# Reshaping an antibody Fv against a Rieske domain

The surface this antibody covers is a patchwork of loops, a short helical turn and strand segments on a Rieske domain-containing protein from Betaproteobacteria. It offers aromatic and aliphatic side chains, backbone groups available for hydrogen bonding, and several charges. All structures and binding outcomes here are computational predictions, not assay results.

Target sequence: MSDLPPPQHWFDVPGAPAPGTLLGLRDTLVDGAACMHTVQTFKLLLLRSGPEVKAYVNRCAHFGVPLAEKQQHLIYTPHTSVSCNVHYAQYRWSDGLCTSGDCEGESLLPIPLEVDAQGHIRIAQDAPTP

Starting Fv: VH: EVKLHQSGAELVNPGASVKISCKAPGYTSSSIVIEWVKQRPGHGLEWIGEIDLYYGKTNYNEKFKDKATFTADTSSNTAYMQLSSLTSDDSAVYYCAKRPFDYWGQGTTVTVSS VL: DIELTQSPSSMYASLGERVTITCKASQDIQNRLNWFQQKPGKSPKTLIYHADGLDDGVPSRFSGSGSGQDYSLIISSLEFEDMGIYYCLQFLRLPWTFGGGTKLELK

Folding the sequences together gives this model.
């Protein structure tokens, strides 16, 4: 059901937080893990690979639903991919590109991040706002 | 809340067909996949196949492609499995489950008379 | 098809004992493995998702581990209600396949 066009950017998603919003600490993320996170009503994924953290809106490109209902349901291969529970569509870790499933060619919505010297993960201060 | 309710037990003659229902009242999502599983005493659990309740896409285990047929009724949130040309090997308990197998129906016992 | 071999096929164990049930896949299944418990006369119940993700309401004495082809379900201290049959399932490649089951009985 889509009475509205699908969002094209993370900041088009209802409830998207402001640039500079603190999302967490890198050291609380296990290397190679993909973690579900929520800021108020905004659902996102944090993916850690060494010192780098990637973030995507927790929204499947095919149906616009979260990739998993619960953290323990979330399917991922460390450093490589994260998958949707509903149709097992596979998204590349590095850029969110759907590489298998009915959504090939579509992508997860990336959220730009900054990680400071203390490991604080924030939405980039110069990120676009709606 | 997700709850799965299956149709009642069936006692059927060899060669007949049976249709088992799996109703998921309370679903509001358009992204539900129903898994079908067979269990015979001494044979464990066997995956028969699955159907996307909204889009109707099916995947069948090759072992069951000539035995089972899946359909769905989105207006009632109900998945169906028809088993055809029944033999004694088809006597089993049949389960439906919602992907990722987080909810299971209560099972439907099919007994093919000898 | 990806085969899952469970060991042991059956076992007896005492209350409080640590129980380990294994599931070996015929190929790397990338942690796409669930564990189920089935008590007599009941539907299966999912215990563990994605190799090590404990389902809500499942006692903390249950845990899952493993990677690649080799996976384990561990009960740290066996209780009366843990009797039943345990199954693993792989969901990497169609058709999805179950292990043959492990029947756990109390001594």
């Amino acid at each position: 059901m889509s009475d509205l066009p699908p969002p094209q950017h993370w900041f088009d998603v209802p409830g998207a937080p402001a640039p500079g919003t603190l999302l967490g600490l890198r050291d609380t993320l296990v290397d190679g893990a993909a973690c579900m996170h929520t800021v108020q009503t905004f659902k996102l994924l944090l993916l850690r690979s060494g010192p780098e953290v990637k973030a995507y809106v927790n929204r499947c490109a095919h149906f616009g639903v979260p990739l998993a209902e619960k953290q323990q349901h979330l399917i991922y291969t460390p450093h490589t991919s994260v998958s949707c529970n509903v149709h097992y569509a596979q998204y590349r870790w590095s850029d969110g590109l759907c590489t298998s499933g009915d959504c090939e060619g579509e992508s997860l919505l990336p959220i730009p991040l900054e990680v400071d010297a203390q490991g604080h993960i924030r939405i980039a201060q110069d990120a676009p706002t709606p | 809340e997700v709850k799965l309710h299956q149709s009642g037990a069936e006692l059927v003659n060899p060669g007949a067909s049976v249709k088992i229902s799996c109703k998921a009242p309370g679903y509001t999502s358009s992204s539900i996949v129903i898994e079908w599983v067979k269990q015979r005493p001494g044979h464990g659990l066997e995956w028969i196949g699955e159907i996307d309740l909204y889009y109707g896409k099916t995947n069948y285990n090759e072992k069951f492609k000539d035995k089972a047929t899946f359909t769905a009724d989105t207006s009632s949130n109900t998945a169906y499995m028809q088993l055809s040309s029944l033999t004694s090997d088809d006597s089993a308990v049949y389960y439906c489950a919602k992907r990722p197998f987080d909810y299971w129906g209560q099972g439907t016992t099919v007994t093919v008379s000898s | 098809d990806i085969e899952l071999t469970q060991s042991p096929s059956s076992m007896y164990a005492s209350l409080g004992e640590r129980v380990t049930i294994t599931c070996k896949a015929s190929q790397d299944i990338q942690n796409r493995l669930n564990w189920f418990q089935q008590k007599p006369g009941k539907s299966p119940k999912t215990l563990i998702y994605h190799a090590d993700g404990l389902d809500d309401g499942v006692p903390s004495r249950f845990s899952g581990s493993g990677s690649g082809q080799d996976y384990s379900l561990i009960i740290s201290s066996l209780e009366f209600e843990d009797m039943g049959i345990y199954y693993c399932l792989q969901f990497l490649r169609l058709p999805w396949t179950f292990g043959g089951g492990t029947k756990l009985e109390l001594k």

Heavy-chain residues carry the prefix H:, light-chain residues L:, and target residues none. Numbering is sequential along each chain. Each round modifies the current lead, initially the starting Fv, and is compared with it.

## Round 1: H:Tyr55Phe + H:Asp102Thr

Applied to this binder, H:Tyr55Phe + H:Asp102Thr is predicted to be highly detrimental to binding, and is dropped. In the lead, H:Tyr55 of CDR-H2 rests against Phe63, while H:Asp102 of CDR-H3 touches His73 and lies near the like-charged Glu69. Keeping the ring and removing that charge looks reasonable, yet the variant cannot be placed reliably on the target. Either replacement could be responsible.

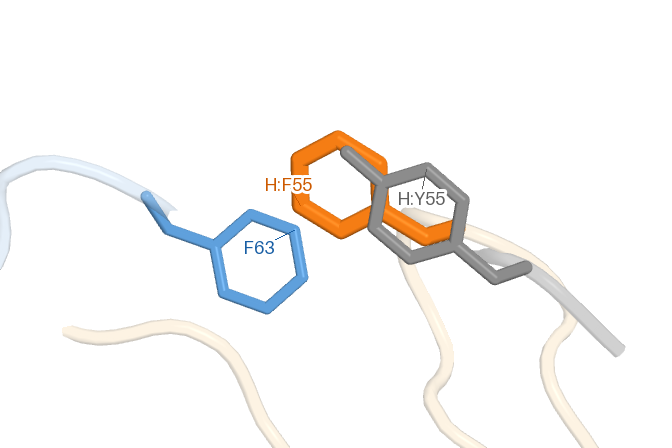
H:Tyr55Phe beside Phe63, with the old side chain in gray, the new one in orange and the target in blue. Here and below, any dashes link polar atoms that lie close in one sampled model; some don't hold up in repeat predictions, and the text doesn't count them.

## Round 2: L:Tyr49His

With L:Tyr49His, predicted binding is on par with the current lead, so tyrosine stays. This framework residue lies against Gln72 and His73. Histidine preserves both contacts and adds a hydrogen bond to His73, perhaps only compensating for its smaller ring.

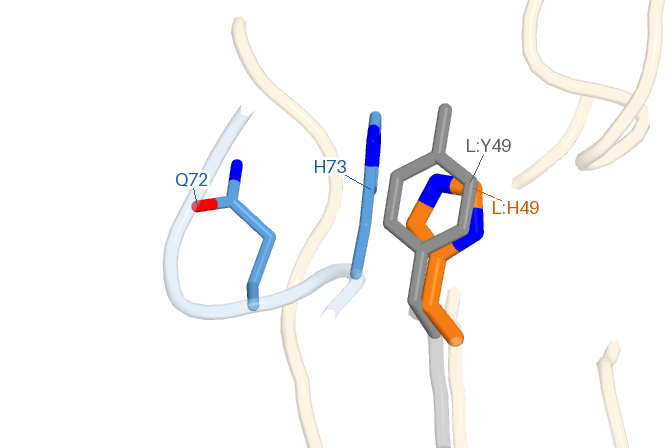
L:Tyr49His with target residues Gln72 and His73.

## Round 3: H:Tyr55Leu + L:Arg32Lys

In summary, H:Tyr55Leu + L:Arg32Lys is a predicted setback and is discarded. L:Arg32 in CDR-L1 lies along Ile75 and hydrogen-bonds to Thr77 and the Tyr76 backbone. Lysine keeps the charge but lacks the branched guanidinium group, while leucine removes the ring facing Phe63. Either loss could matter, and the variant's binding geometry is uncertain.

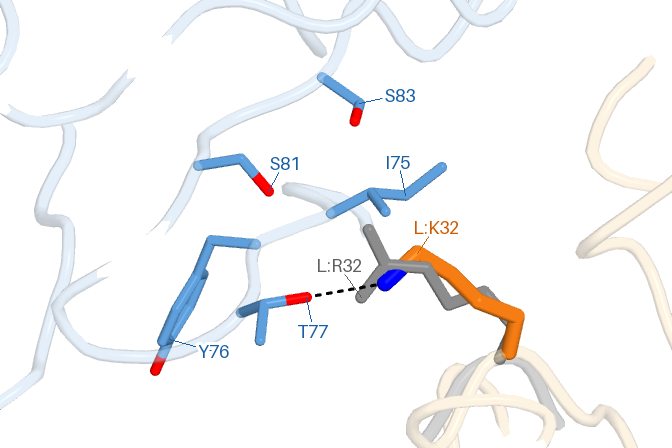
L:Arg32Lys near target residues Ile75, Tyr76 and Thr77.

## Round 4: L:Asp55Gly

Computed affinity following L:Asp55Gly turns out lower, so aspartate remains. This CDR-L2 residue only grazes Lys70, Gln72 and His73, and the glycine variant yields no dependable complex. Such faint contacts hardly explain the loss; glycine may loosen the loop that presents L:Asp56 to Lys70 and Gln72.

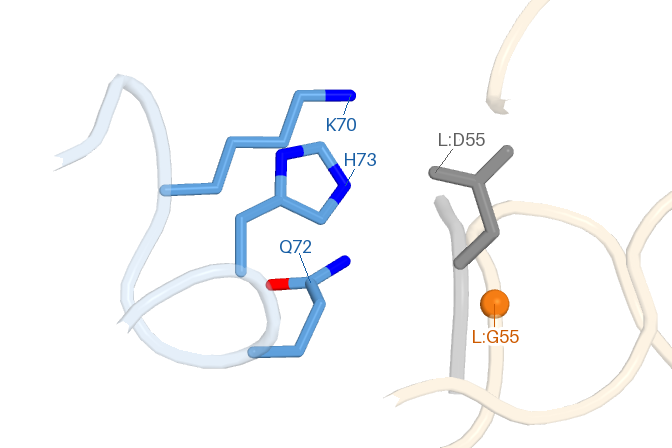
L:Asp55Gly with target residues Lys70, Gln72 and His73.

## Round 5: L:Leu94Tyr

As far as predicted binding goes, L:Leu94Tyr is beneficial, and the variant becomes the current lead. Leucine at this CDR-L3 position makes no lasting target contact, whereas tyrosine just reaches Tyr88. The longer aromatic side chain may extend the cover that L:Phe91 and L:Trp96 give that ring, though so light a touch is only a partial explanation.

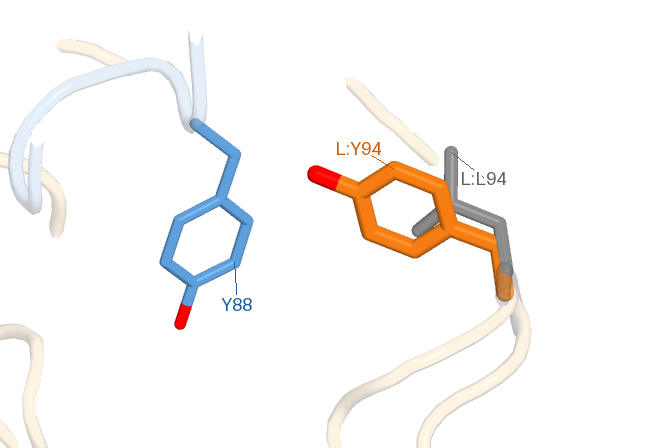
L:Leu94Tyr and target residue Tyr88.

## Round 6: L:Gly53Phe + L:Asp55Gly

Think of L:Gly53Phe + L:Asp55Gly as a major downgrade to predicted binding; neither is kept. In the lead, both CDR-L2 positions skim Gln72, and L:Asp55 also brushes Lys70. The variant has no trustworthy placement. L:Asp55Gly was already unfavorable alone, and a bulky ring at position 53 may add crowding, but its effect is not isolated.

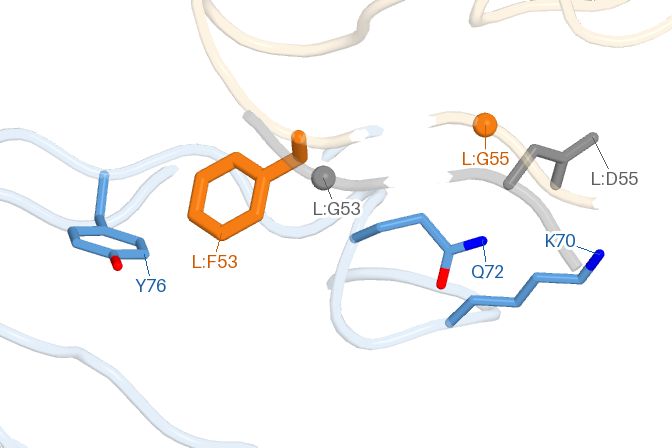
L:Gly53Phe + L:Asp55Gly near target residues Lys70, Gln72 and Tyr76.

## Round 7: H:Ser30Pro + L:Gln30Asn

Applied to the current lead, H:Ser30Pro + L:Gln30Asn is predicted to benefit binding, and both are carried forward. In CDR-H1, serine scarcely reaches Val65, while proline settles against Val65 and Met1, plausibly suiting these nonpolar neighbors. In CDR-L1, glutamine has only marginal contact with Thr77 in this lead; the shorter asparagine sits against it and forms a hydrogen bond. The gain belongs to the pair, as neither is tested alone.

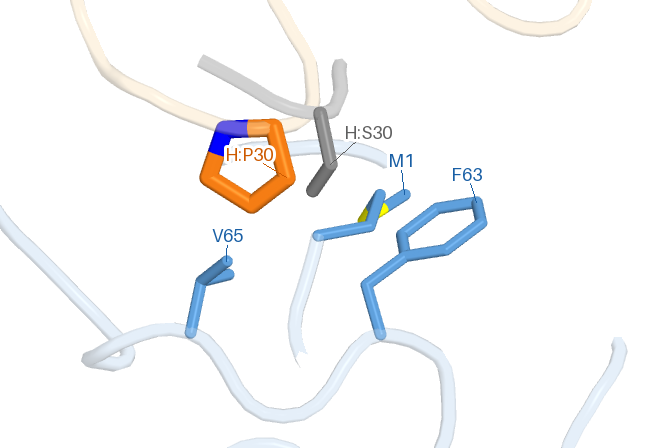
H:Ser30Pro with target residues Met1, Phe63 and Val65.

## Round 8: H:Tyr55Asn + L:Arg32Thr

H:Tyr55Asn + L:Arg32Thr likely binds far more loosely than the current lead, according to the prediction, and is set aside. Asparagine offers Phe63 no aromatic face, and threonine is probably too short to reproduce arginine's bonds to Tyr76 and Thr77. No reliable complex emerges, and the two effects cannot be separated.

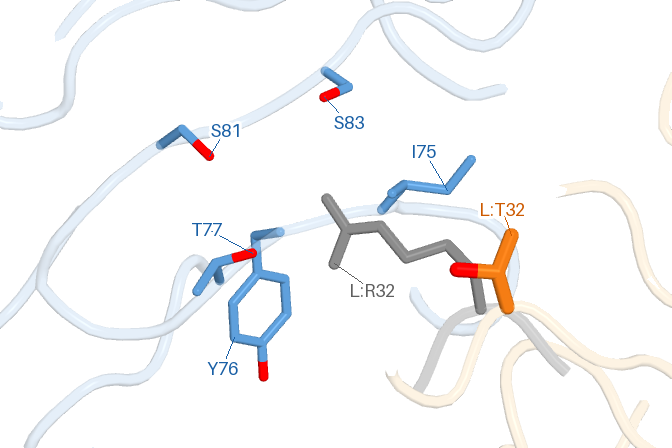
L:Arg32Thr near target residues Ile75, Tyr76 and Thr77.

## Round 9: L:Trp96Lys

The prediction for L:Trp96Lys is an improvement, and it joins the lead. Tryptophan in CDR-L3 lies against Tyr88; lysine maintains that contact and adds a hydrogen bond to it. L:Tyr94 now also rests firmly against Tyr88, and H:Arg99 gains a hydrogen bond to the Asn85 backbone. A slimmer, flexible side chain with a polar tip may let its neighbors fit more closely.

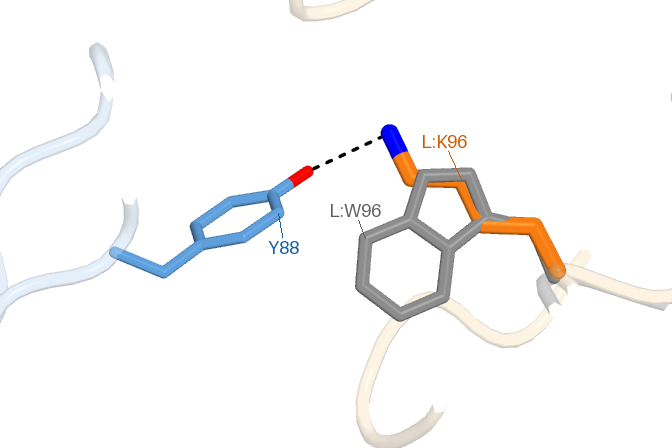
L:Trp96Lys and target residue Tyr88.

## Round 10: H:Ile32Leu + L:Asp52Asn

Modelled affinity following H:Ile32Leu + L:Asp52Asn is essentially unchanged, and the lead stands. Neither position, in CDR-H1 and CDR-L2 respectively, holds a target contact before or after. A hydrogen bond appears between H:Tyr27 and Glu69, but brings no evident gain.

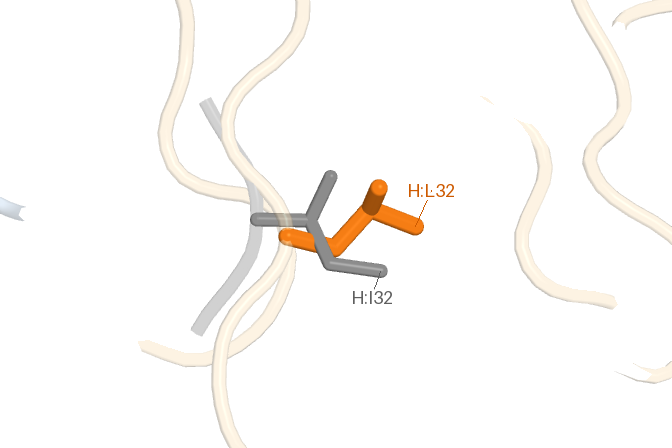
H:Ile32Leu, with no target residue close enough to be drawn.

## Round 11: H:Ser29Gly

As far as computed binding goes, H:Ser29Gly is neutral and is not adopted. Neither serine nor glycine at this CDR-H1 position engages the target steadily, so the hydroxyl appears dispensable.

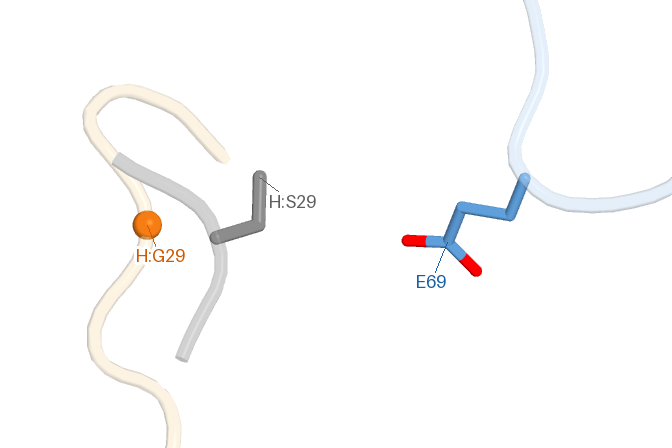
H:Ser29Gly and target residue Glu69.

## Round 12: H:Ser29Gly + L:Asp52Asn

Think of H:Ser29Gly + L:Asp52Asn as neutral for predicted binding, leaving the lead in place. Both positions remain without stable target contacts. Removing the negative charge at L:Asp52 again makes little apparent difference, now in a second pairing.

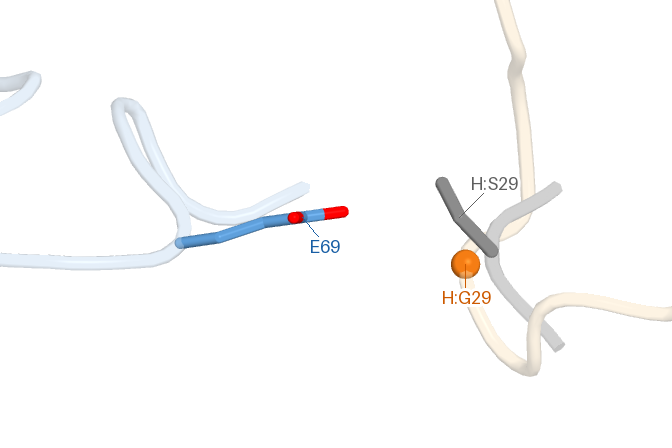
H:Ser29Gly, one of the two replacements, with target residue Glu69.

## Round 13: H:Ile32Leu

Applied alone, H:Ile32Leu is predicted to be neutral for binding, so isoleucine stays. The replacement shifts a branch in a hydrophobic side chain that makes no persistent target contact in either form, consistent with round 10.

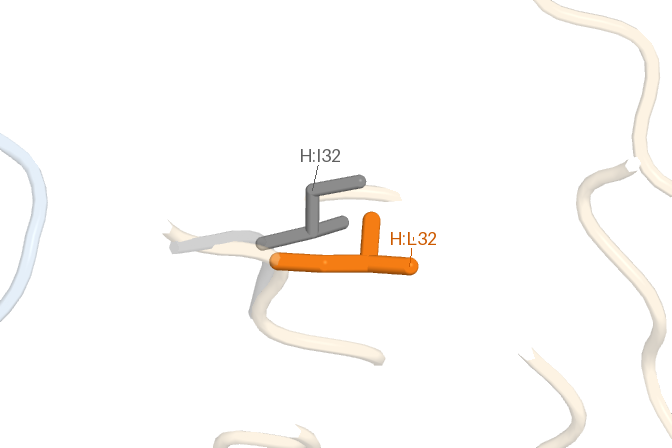
H:Ile32Leu, shown without target residues because none is close enough.

## Round 14: L:Arg32Ile

With L:Arg32Ile, binding is expected to be much weaker than the current lead's, and arginine is retained. Isoleucine could offer Ile75 a nonpolar partner, but its side chain cannot hydrogen-bond to Thr77 or the Tyr76 backbone, and the modelled complex becomes unreliable. This round isolates position 32. Together with the lysine and threonine pairs, it suggests that arginine's reach and multiple donors matter.

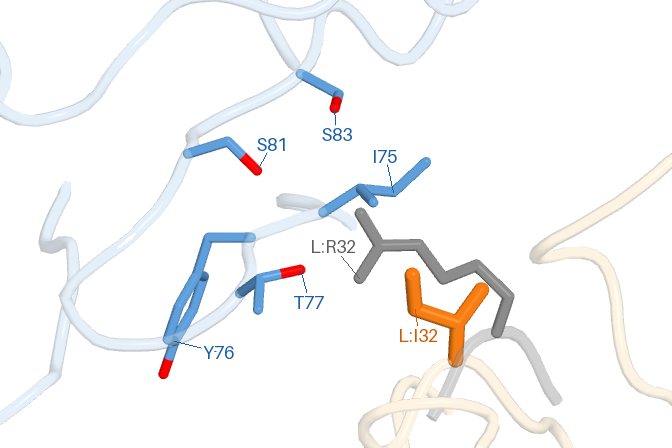
L:Arg32Ile near target residues Ile75, Tyr76 and Thr77.

## Round 15: H:Leu53Val

In summary, H:Leu53Val is a neutral change in the prediction and is not kept. Although it sits in CDR-H2 beside H:Asp52, which hydrogen-bonds to His87, neither leucine nor the smaller valine makes a sustained contact of its own.

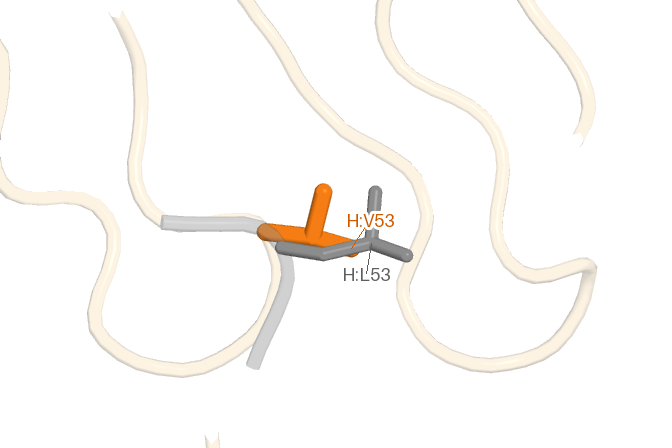
H:Leu53Val, with no target residue near enough to show.

## Round 16: H:Pro30Val + H:Lys57His

Predicted affinity following H:Pro30Val + H:Lys57His turns out about the same, and the lead is unchanged. Proline only brushes Val65 in this lead, and valine loses that touch. In CDR-H2, H:Lys57 lies against His87 and forms a salt bridge with the target's Asp102, whereas histidine just grazes both. The level outcome suggests these contacts contribute little, although opposing effects cannot be excluded.

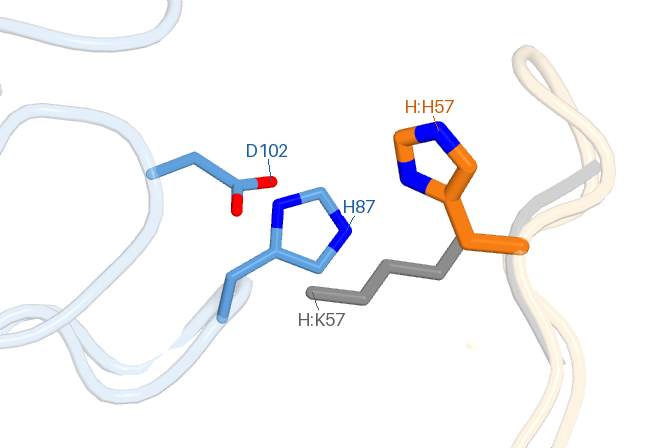
H:Lys57His with target residues His87 and Asp102.

## The final design and what this target wants

The best design is the lead from round 9, carrying H:Ser30Pro + L:Gln30Asn + L:Leu94Tyr + L:Trp96Lys. It is predicted to bind far better than the starting Fv, with a confidently modelled interface.

Final Fv: VH: EVKLHQSGAELVNPGASVKISCKAPGYTSPSIVIEWVKQRPGHGLEWIGEIDLYYGKTNYNEKFKDKATFTADTSSNTAYMQLSSLTSDDSAVYYCAKRPFDYWGQGTTVTVSS VL: DIELTQSPSSMYASLGERVTITCKASQDINNRLNWFQQKPGKSPKTLIYHADGLDDGVPSRFSGSGSGQDYSLIISSLEFEDMGIYYCLQFLRYPKTFGGGTKLELK

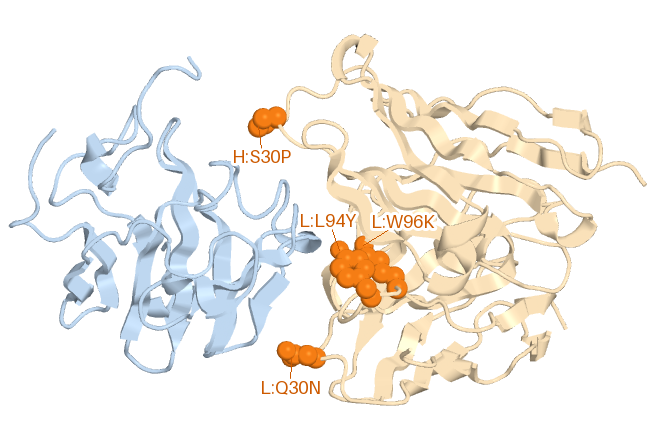
The whole final complex, with the target in pale blue, the binder in pale orange and side chains that differ from the start as orange spheres.

Around Tyr88, the predictions favor aromatic side chains at L:Phe91 and L:Tyr94, together with long hydrogen-bond donors at L:Lys96 and H:Arg99, the latter also bonding to the Asn85 and Val86 backbone. Along the Ile75 to Thr77 strand, they favor keeping L:Arg32, with L:His50 also engaging the backbone. A short amide at L:Asn30 and a compact nonpolar residue at H:Pro30 are favored as a pair, although proline appears replaceable.

The modelled interface also retains salt bridges from H:Lys98 to Glu69 and from L:Asp56 to Lys70, plus the H:Asp52 bond to His87; none is tested directly. Tyrosine and histidine both suit light-chain position 49, against Gln72 and His73. H:Tyr55 is prudently kept against Phe63, since every variant changing it fares worse, though always with a second replacement.

The predictions argue against shortening L:Arg32 or placing glycine at L:Asp55, and they offer little reward for conservative replacements at positions that do not reach the target.